# Minibinder variants against Down syndrome cell adhesion molecule-like protein

The target is Down syndrome cell adhesion molecule-like protein from Trichonephila clavata.

Target sequence: MAVSWFALSMILFTPSLSLNDVPQIGPFNFPGNIDVGMRASVQCAVMTGEPPFQFSWFKDGHKLADPHGISIGNFGDFISNLIISKVDANSNGNYTCKVSNSAGFDERSAVLSVKGVY

Starting binder sequence: DNFFDEFYRDNPDFVDEFLAADSLDEKDALAEAYLDDPDSYRYFADLLERNFGARFGERRIRILFYVFMLELDQPGEPDVELFREMVQFLIAN

The two are predicted to dock like this:
């Protein structure tokens, strides 16, 4: 994180904002060395903040609304899991998880690069 | 051997059942049932303490266990360093 913790934690916006309640997404990456035809998944885990959470997934800035070959599901109250059953050239891209609650939101992105596609 | 190997060695029947489950909903129910058993809960909390020197409240234990099990469920080897980074994130916050 390049953002200064003291600048982010400056109580200038408290009491109207509780930073402890705003979601924070944990480390978020695809596995390395993913070849065509392999399964790939990534977990969007909310590490802090108060439920309920709303999860949204984006690929290259476009919301994933009814994606072919991609499964999105919840695992408990704190995790959204994105699974690509068989990666191909169309799987390459920048995937973003956005999580929100009544206090705010957080976003994290991970790039999927499939080996062996031209 | 890493802490994923340690967990599997000590919980082989549970891990086999979790990996064999066909849906995320079934896996979710299995993970929840594991943590609802006090001895199992204590085992995982102790595993975290042994490997990271930290104890967490119930919410954080559940988050970490779900991440742990989903990482175990990935094809190939679990990403030990990613999980370590997640634990350190919680210690720092």
């Amino acid at each position: 994180m390049a953002v200064s913790w003291f600048a982010l934690s400056m109580i200038l916006f408290t009491p109207s904002l509780s930073l402890n309640d705003v979601p924070q997404i944990g480390p978020f990456n695809f596995p390395g060395n993913i070849d065509v035809g392999m399964r790939a998944s990534v977990q969007c885990a909310v590490m802090t903040g108060e439920p309920p959470f709303q999860f949204s997934w984006f690929k290259d800035g476009h919301k994933l609304a009814d994606p072919h070959g991609i499964s999105i599901g919840n695992f408990g109250d704190f995790i959204s899991n994105l699974i690509i059953s068989k990666v191909d050239a169309n799987s390459n891209g920048n995937y973003t998880c956005k999580v929100s609650n009544s206090a705010g939101f957080d976003e994290r992105s991970a790039v999927l690069s499939v080996k062996g596609v031209y | 051997d890493n802490f994923f190997d340690e967990f599997y060695r000590d919980n082989p029947d549970f891990v086999d059942e979790f990996l064999a489950a066909d849906s995320l909903d079934e896996k979710d129910a299995l993970a929840e049932a594991y943590l609802d058993d006090p001895d199992s809960y204590r085992y995982f909390a102790d595993l975290l303490e042994r490997n990271f020197g930290a104890r967490f409240g119930e919410r954080r234990i559940r988050i970490l266990f779900y991440v742990f099990m989903l990482e175990l469920d990935q094809p190939g080897e679990p990403d030990v360093e990613l999980f370590r980074e997640m634990v350190q994130f919680l210690i720092a916050n």

Every structure and binding outcome described here is a computational prediction, not a measurement.

## 1. L24M

In the L24M variant, predicted recognition of the target is about the same as in the starting design, which remains the running best. L24, in binder helix 3, lies against target strand residues G73 and F75. The more flexible methionine keeps F75 but loses G73, and elsewhere the backbone of binder D73 gains a hydrogen bond to target R39. Either hydrophobic side chain seems adequate beside the F75 ring.

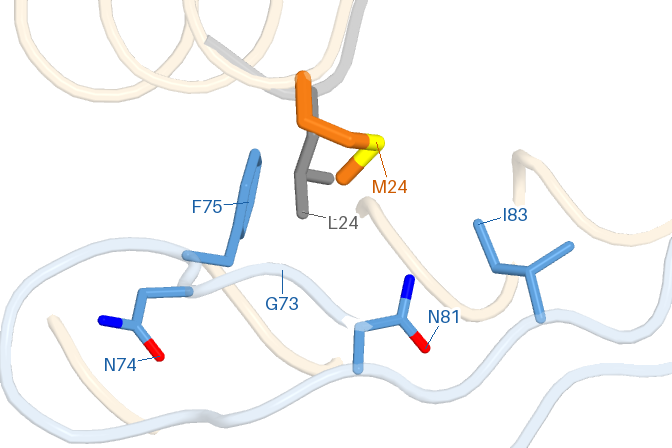
Binder mutation L24M near target G73, N74, F75, N81 and I83, with the old side chain in gray, the new one in orange and the target's residues in blue. Only one of the repeated predictions is pictured each time, with dashes for its possible hydrogen bonds; the text counts only contacts that most of the models share.

## 2. F18Y

When F18Y is introduced, the modelled complex is essentially no different in strength, and the mutation is not kept. Position 18, in binder helix 2, meets target F75 with either aromatic ring, and the added hydroxyl finds no hydrogen-bond partner on the target. Binder V67 and Q74 gain contacts with target I79 and S41, respectively, without evident benefit.

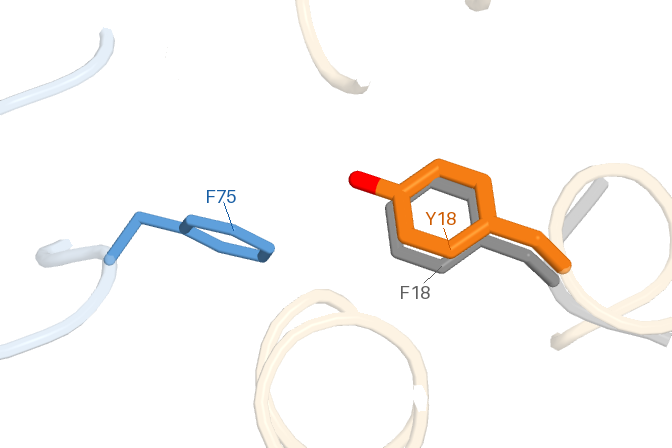
Binder mutation F18Y and target F75.

## 3. L24V

Scoring L24V suggests largely unchanged binding to the target, so the starting design is still the running best. Valine is shorter than leucine but reaches the same target residues, G73 and F75. Binder Q74 comes to rest against target S41, while binder D28 loses its hydrogen bond to the backbone of target G76. Position 24 appears to accept hydrophobic side chains of varied length.

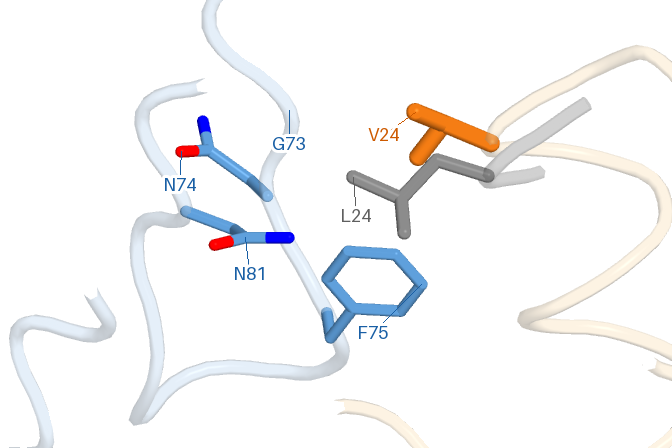
Binder mutation L24V with target G73, N74, F75 and N81.

## 4. M86Q

With M86Q installed, the design is predicted to be a superior binder and becomes the running best. M86, in binder helix 6, touches target loop residues P27 and M47. Glutamine is similar in length and keeps both contacts, while its amide adds a hydrogen bond to the P27 backbone, something the methionine does not supply.

The surrounding contacts shift too: binder L82 reaches target F28 and binder F89 reaches target I25 and G26, although binder E85 leaves P27. The gain plausibly comes from the new hydrogen bond and a closer fit of helix 6 along this target loop.

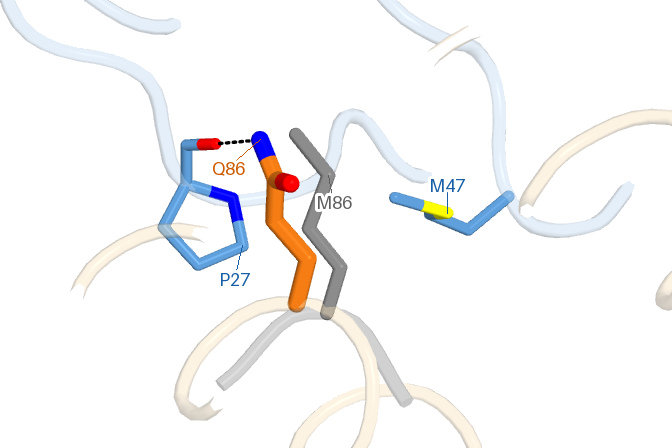
Binder mutation M86Q beside target P27 and M47.

## 5. Q86R

In the Q86R variant, computed recognition of the target is comparable to that of the running best, and glutamine stays. Arginine retains the hydrogen bond to the target's P27 backbone and the contact with M47. It also reaches the backbone of target Q43 with a hydrogen bond, but no longer nestles against P27.

Elsewhere, binder E85 returns to target P27 and the binder D73 backbone bonds to target R39, while binder A31 and F89 lose target F75 and I25, respectively. These changes may offset one another, with the P27 hydrogen bond as the important constant.

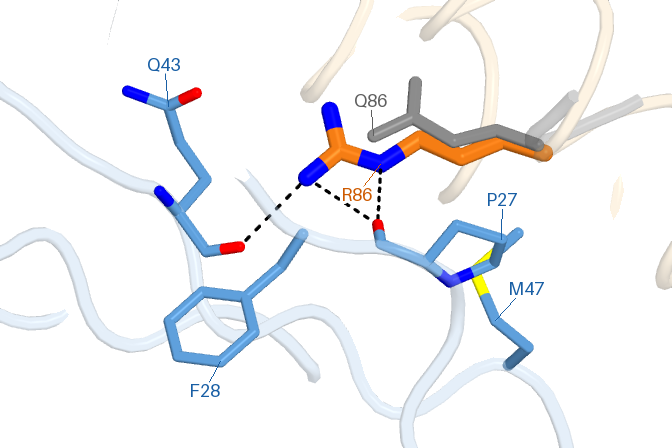
Binder mutation Q86R with target P27, F28, Q43 and M47.

## 6. Y66G

When Y66G is introduced, the complex with the target is predicted to be tighter, and the mutation joins M86Q in the running best. Y66, in binder helix 5, spreads over target F75, G76 and I79, whereas glycine only grazes F75 and I79. Binder L24 gains target N81, and binder K27 loses F75.

The contacts alone do not explain the improvement, since the mutation removes an aromatic surface and glycine usually destabilizes helices. One possibility is that tyrosine crowds the site and its removal lets the surrounding helices settle around target F75.

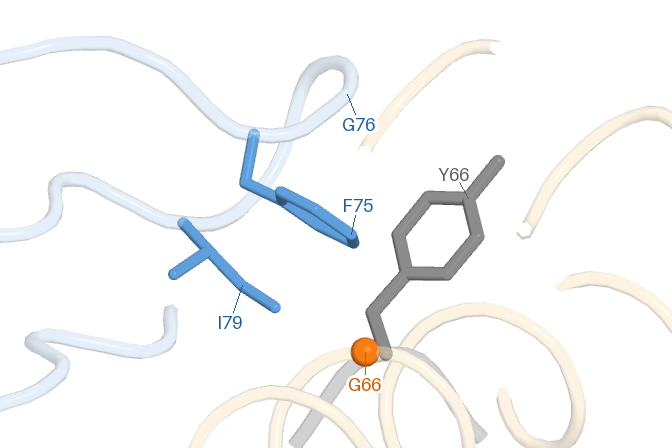
Binder mutation Y66G opposite target F75, G76 and I79.

## 7. L70V

Scoring L70V suggests much poorer binding to the target, and leucine is retained. Position 70, a turn along binder helix 5 from G66, touches target Q43 and F75 as either residue. However, binder L24 loses target N81, and binder D73 loses a salt bridge to target R39 that is present in the running best.

Valine has less reach and branches close to the backbone, which suits helices less well. It may meet the same partners while seating the helix differently, an inference consistent with the losses elsewhere.

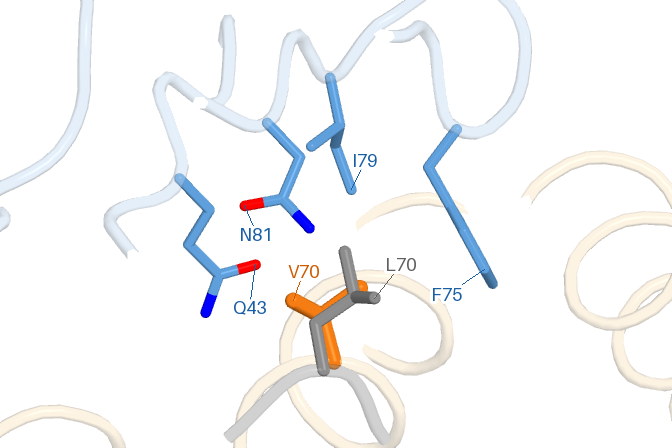
Binder mutation L70V with target Q43, F75, I79 and N81.

## 8. I63V

With I63V installed, the design is expected to be a roughly equivalent binder, and the running best is unchanged. I63, in binder helix 5, sits against target loop residues M47 and F78. Valine has the same branching with one carbon fewer and preserves both hydrophobic contacts, so that carbon seems dispensable.

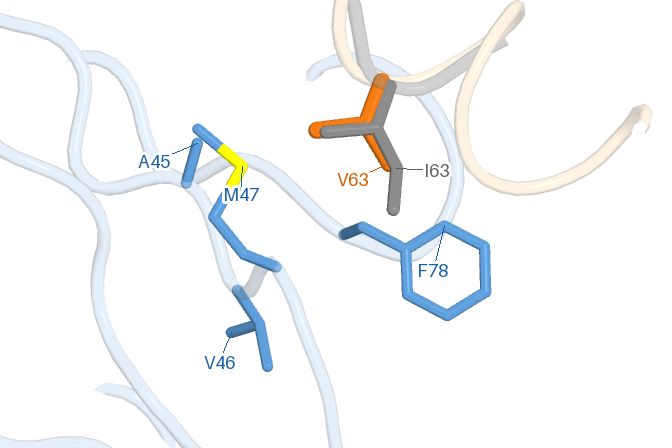
Binder mutation I63V near target A45, V46, M47 and F78.

## 9. L82I

In the L82I variant, predicted recognition of the target is intact but not improved, so the mutation is set aside. L82, in binder helix 6, rests on target P27 and F28, and isoleucine extends this contact to N29. Meanwhile, binder R59 loses its hydrogen bond to the target's G49 backbone, and binder I63 loses target M47. Both isomers appear to cover the loop adequately.

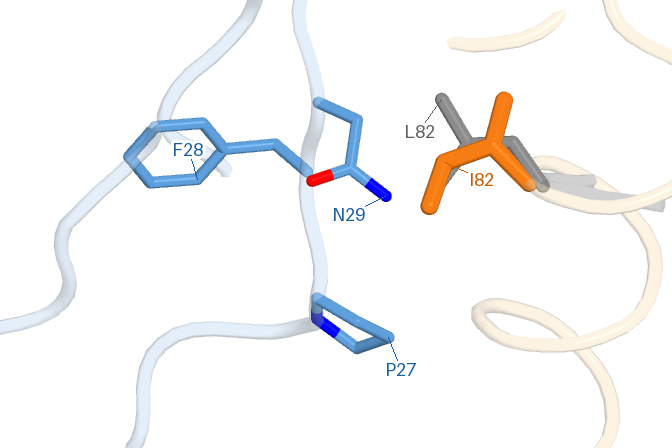
Binder mutation L82I beside target P27, F28 and N29.

## 10. D28T

When D28T is introduced, the computed complex is about as tight as before, and aspartate stays. D28, in binder helix 3, touches target F75 and hydrogen-bonds to the backbone of target G76. Threonine keeps only the F75 contact. Binder L24 gains target N74, while binder R59 loses its bond to target G49 and binder I63 loses target M47. The G76 hydrogen bond seems to contribute little, perhaps because water can replace it.

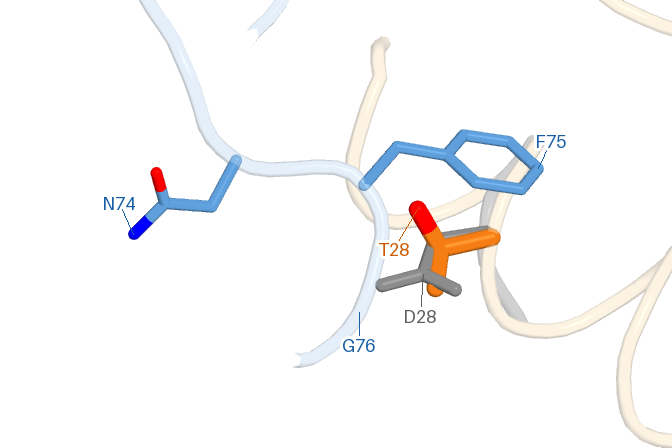
Binder mutation D28T with target N74, F75 and G76.

## 11. D25M

Scoring D25M suggests little change in binding to the target, and the mutation is not carried forward. D25, in binder helix 3, only brushes target N74, and methionine forms no lasting contact with the target. Exchanging a charge for a hydrophobic chain probably matters little this far toward the rim.

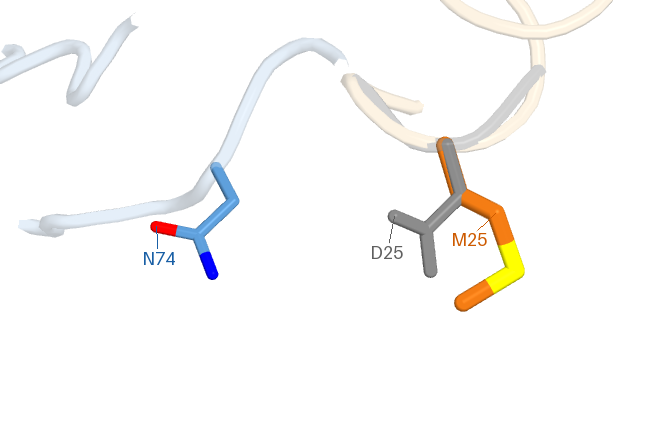
Binder mutation D25M and target N74.

## 12. D28S

With D28S installed, the design is predicted to be an equivalent binder, leaving the running best as it is. Serine keeps both the contact with target F75 and the hydrogen bond to the G76 backbone, and binder L24 picks up target N74. A small neutral hydroxyl can apparently stand in for the carboxylate.

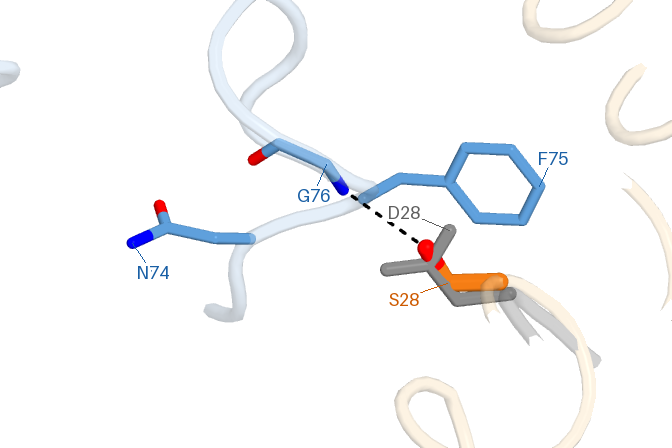
Binder mutation D28S with target N74, F75 and G76.

## 13. D28Y

In the D28Y variant, modelled recognition of the target is much the same, and tyrosine is not adopted. It lies against target F75 and G76, giving up aspartate's hydrogen bond. Binder L24 again reaches target N74, and binder I63 loses target M47. There seems to be room for a ring here, but no reward for it.

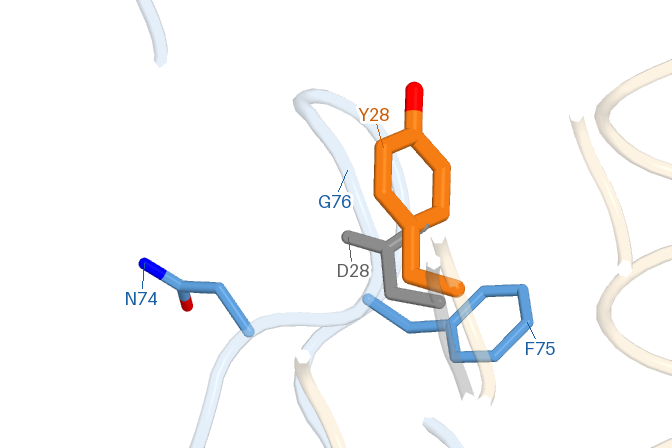
Binder mutation D28Y with target N74, F75 and G76.

## 14. D28N

When D28N is introduced, the predicted complex is no tighter or weaker to any clear degree, so D28 remains. Asparagine, the neutral counterpart of aspartate, preserves the contact with target F75 and the bond to the G76 backbone, though binder I63 loses target M47. Every residue tried at position 28 touches F75, and neither charge, size nor hydrogen bonding appears decisive.

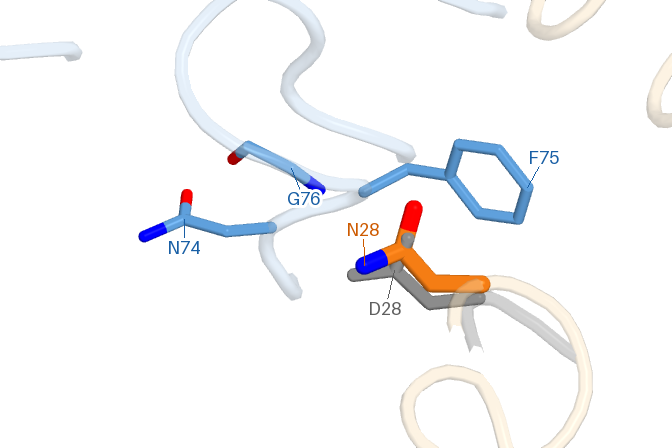
Binder mutation D28N with target N74, F75 and G76.

## 15. R59P

Scoring R59P suggests nearly unchanged binding to the target, and arginine is kept. R59, in binder helix 5, forms a salt bridge with target E50, hydrogen-bonds to the target's G49 backbone and leans on target F78. Proline retains only the F78 contact. The polar links may be worth little because charged groups at a protein surface are already well solvated.

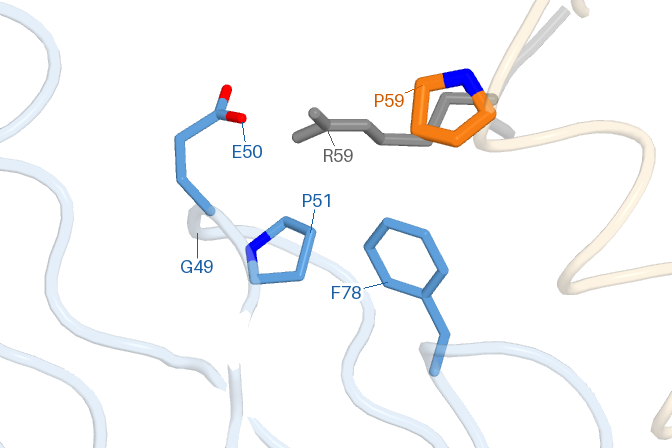
Binder mutation R59P near target G49, E50, P51 and F78.

## 16. Q86K

With Q86K installed, the design is expected to bind about as well as the running best, which keeps its glutamine. Lysine still hydrogen-bonds to the target's P27 backbone and touches M47, but loses the nonpolar contact with P27. Binder L82 also leaves P27, and binder I63 leaves M47. Glutamine, arginine and lysine all make the backbone bond that methionine lacks, which supports its role in the earlier gain.

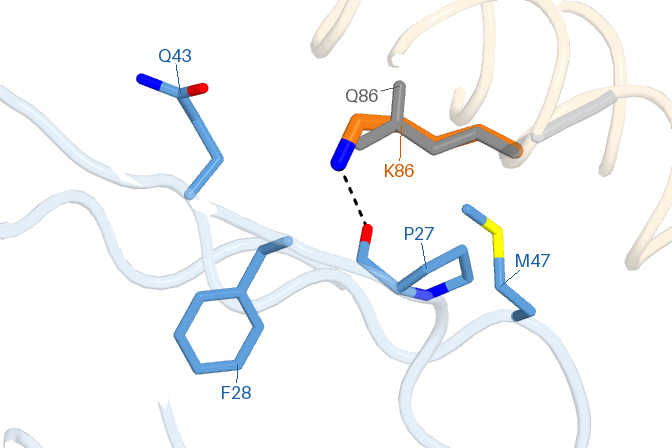
Binder mutation Q86K with target P27, F28, Q43 and M47.

## 17. I63Y

In the I63Y variant, predicted recognition of the target is far poorer, and isoleucine stays. Where isoleucine touches target M47 and F78, tyrosine abandons F78 and lies against A45, V46 and M47. Binder N93 gains M47, but binder V67, L82 and Q86 lose their close fit with target I79, P27 and M47, respectively. Since valine is tolerated here, the ring is probably too bulky and disturbs the seating of binder helices 5 and 6.

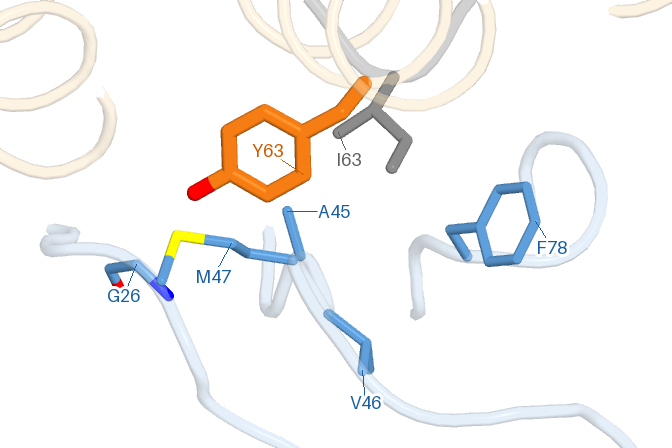
Binder mutation I63Y with target G26, A45, V46, M47 and F78.

## The resulting design

The best design overall carries M86Q and Y66G. It is predicted to bind far better than the starting design, and its interface is modelled with confidence.

Final binder sequence: DNFFDEFYRDNPDFVDEFLAADSLDEKDALAEAYLDDPDSYRYFADLLERNFGARFGERRIRILFGVFMLELDQPGEPDVELFREQVQFLIAN

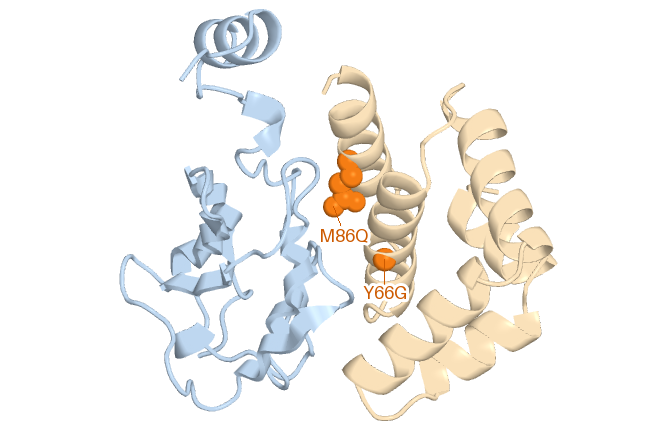
The final complex, with the target in pale blue, the binder in pale orange and the side chains that differ from the start as orange spheres.

## What this target wants from a binder

The predictions favor a well-fitted, largely hydrophobic surface around target F75 and M47. Binder F18, L24, D28, A31 and L70 surround F75, while binder I63, Q86, F89 and L90 gather at M47. Binder L82 and F89 also cover the target loop from Q24 to F28. Binder D73 and Q74 add polar links to target R39 and S41, though neither position is tested by mutation.

At binder position 86, the predictions favor a long hydrogen-bond donor that reaches the target's P27 backbone, with glutamine, arginine and lysine performing alike. Binder helix 5 is sensitive to size: glycine is preferred to tyrosine at 66, leucine to valine at 70, and a compact branched residue at 63. The tested substitutions at binder positions 18, 24, 25, 28, 59 and 82 make little predicted difference. The changes to avoid are a bulky ring at 63, a return to tyrosine at 66 and shortening L70 to valine.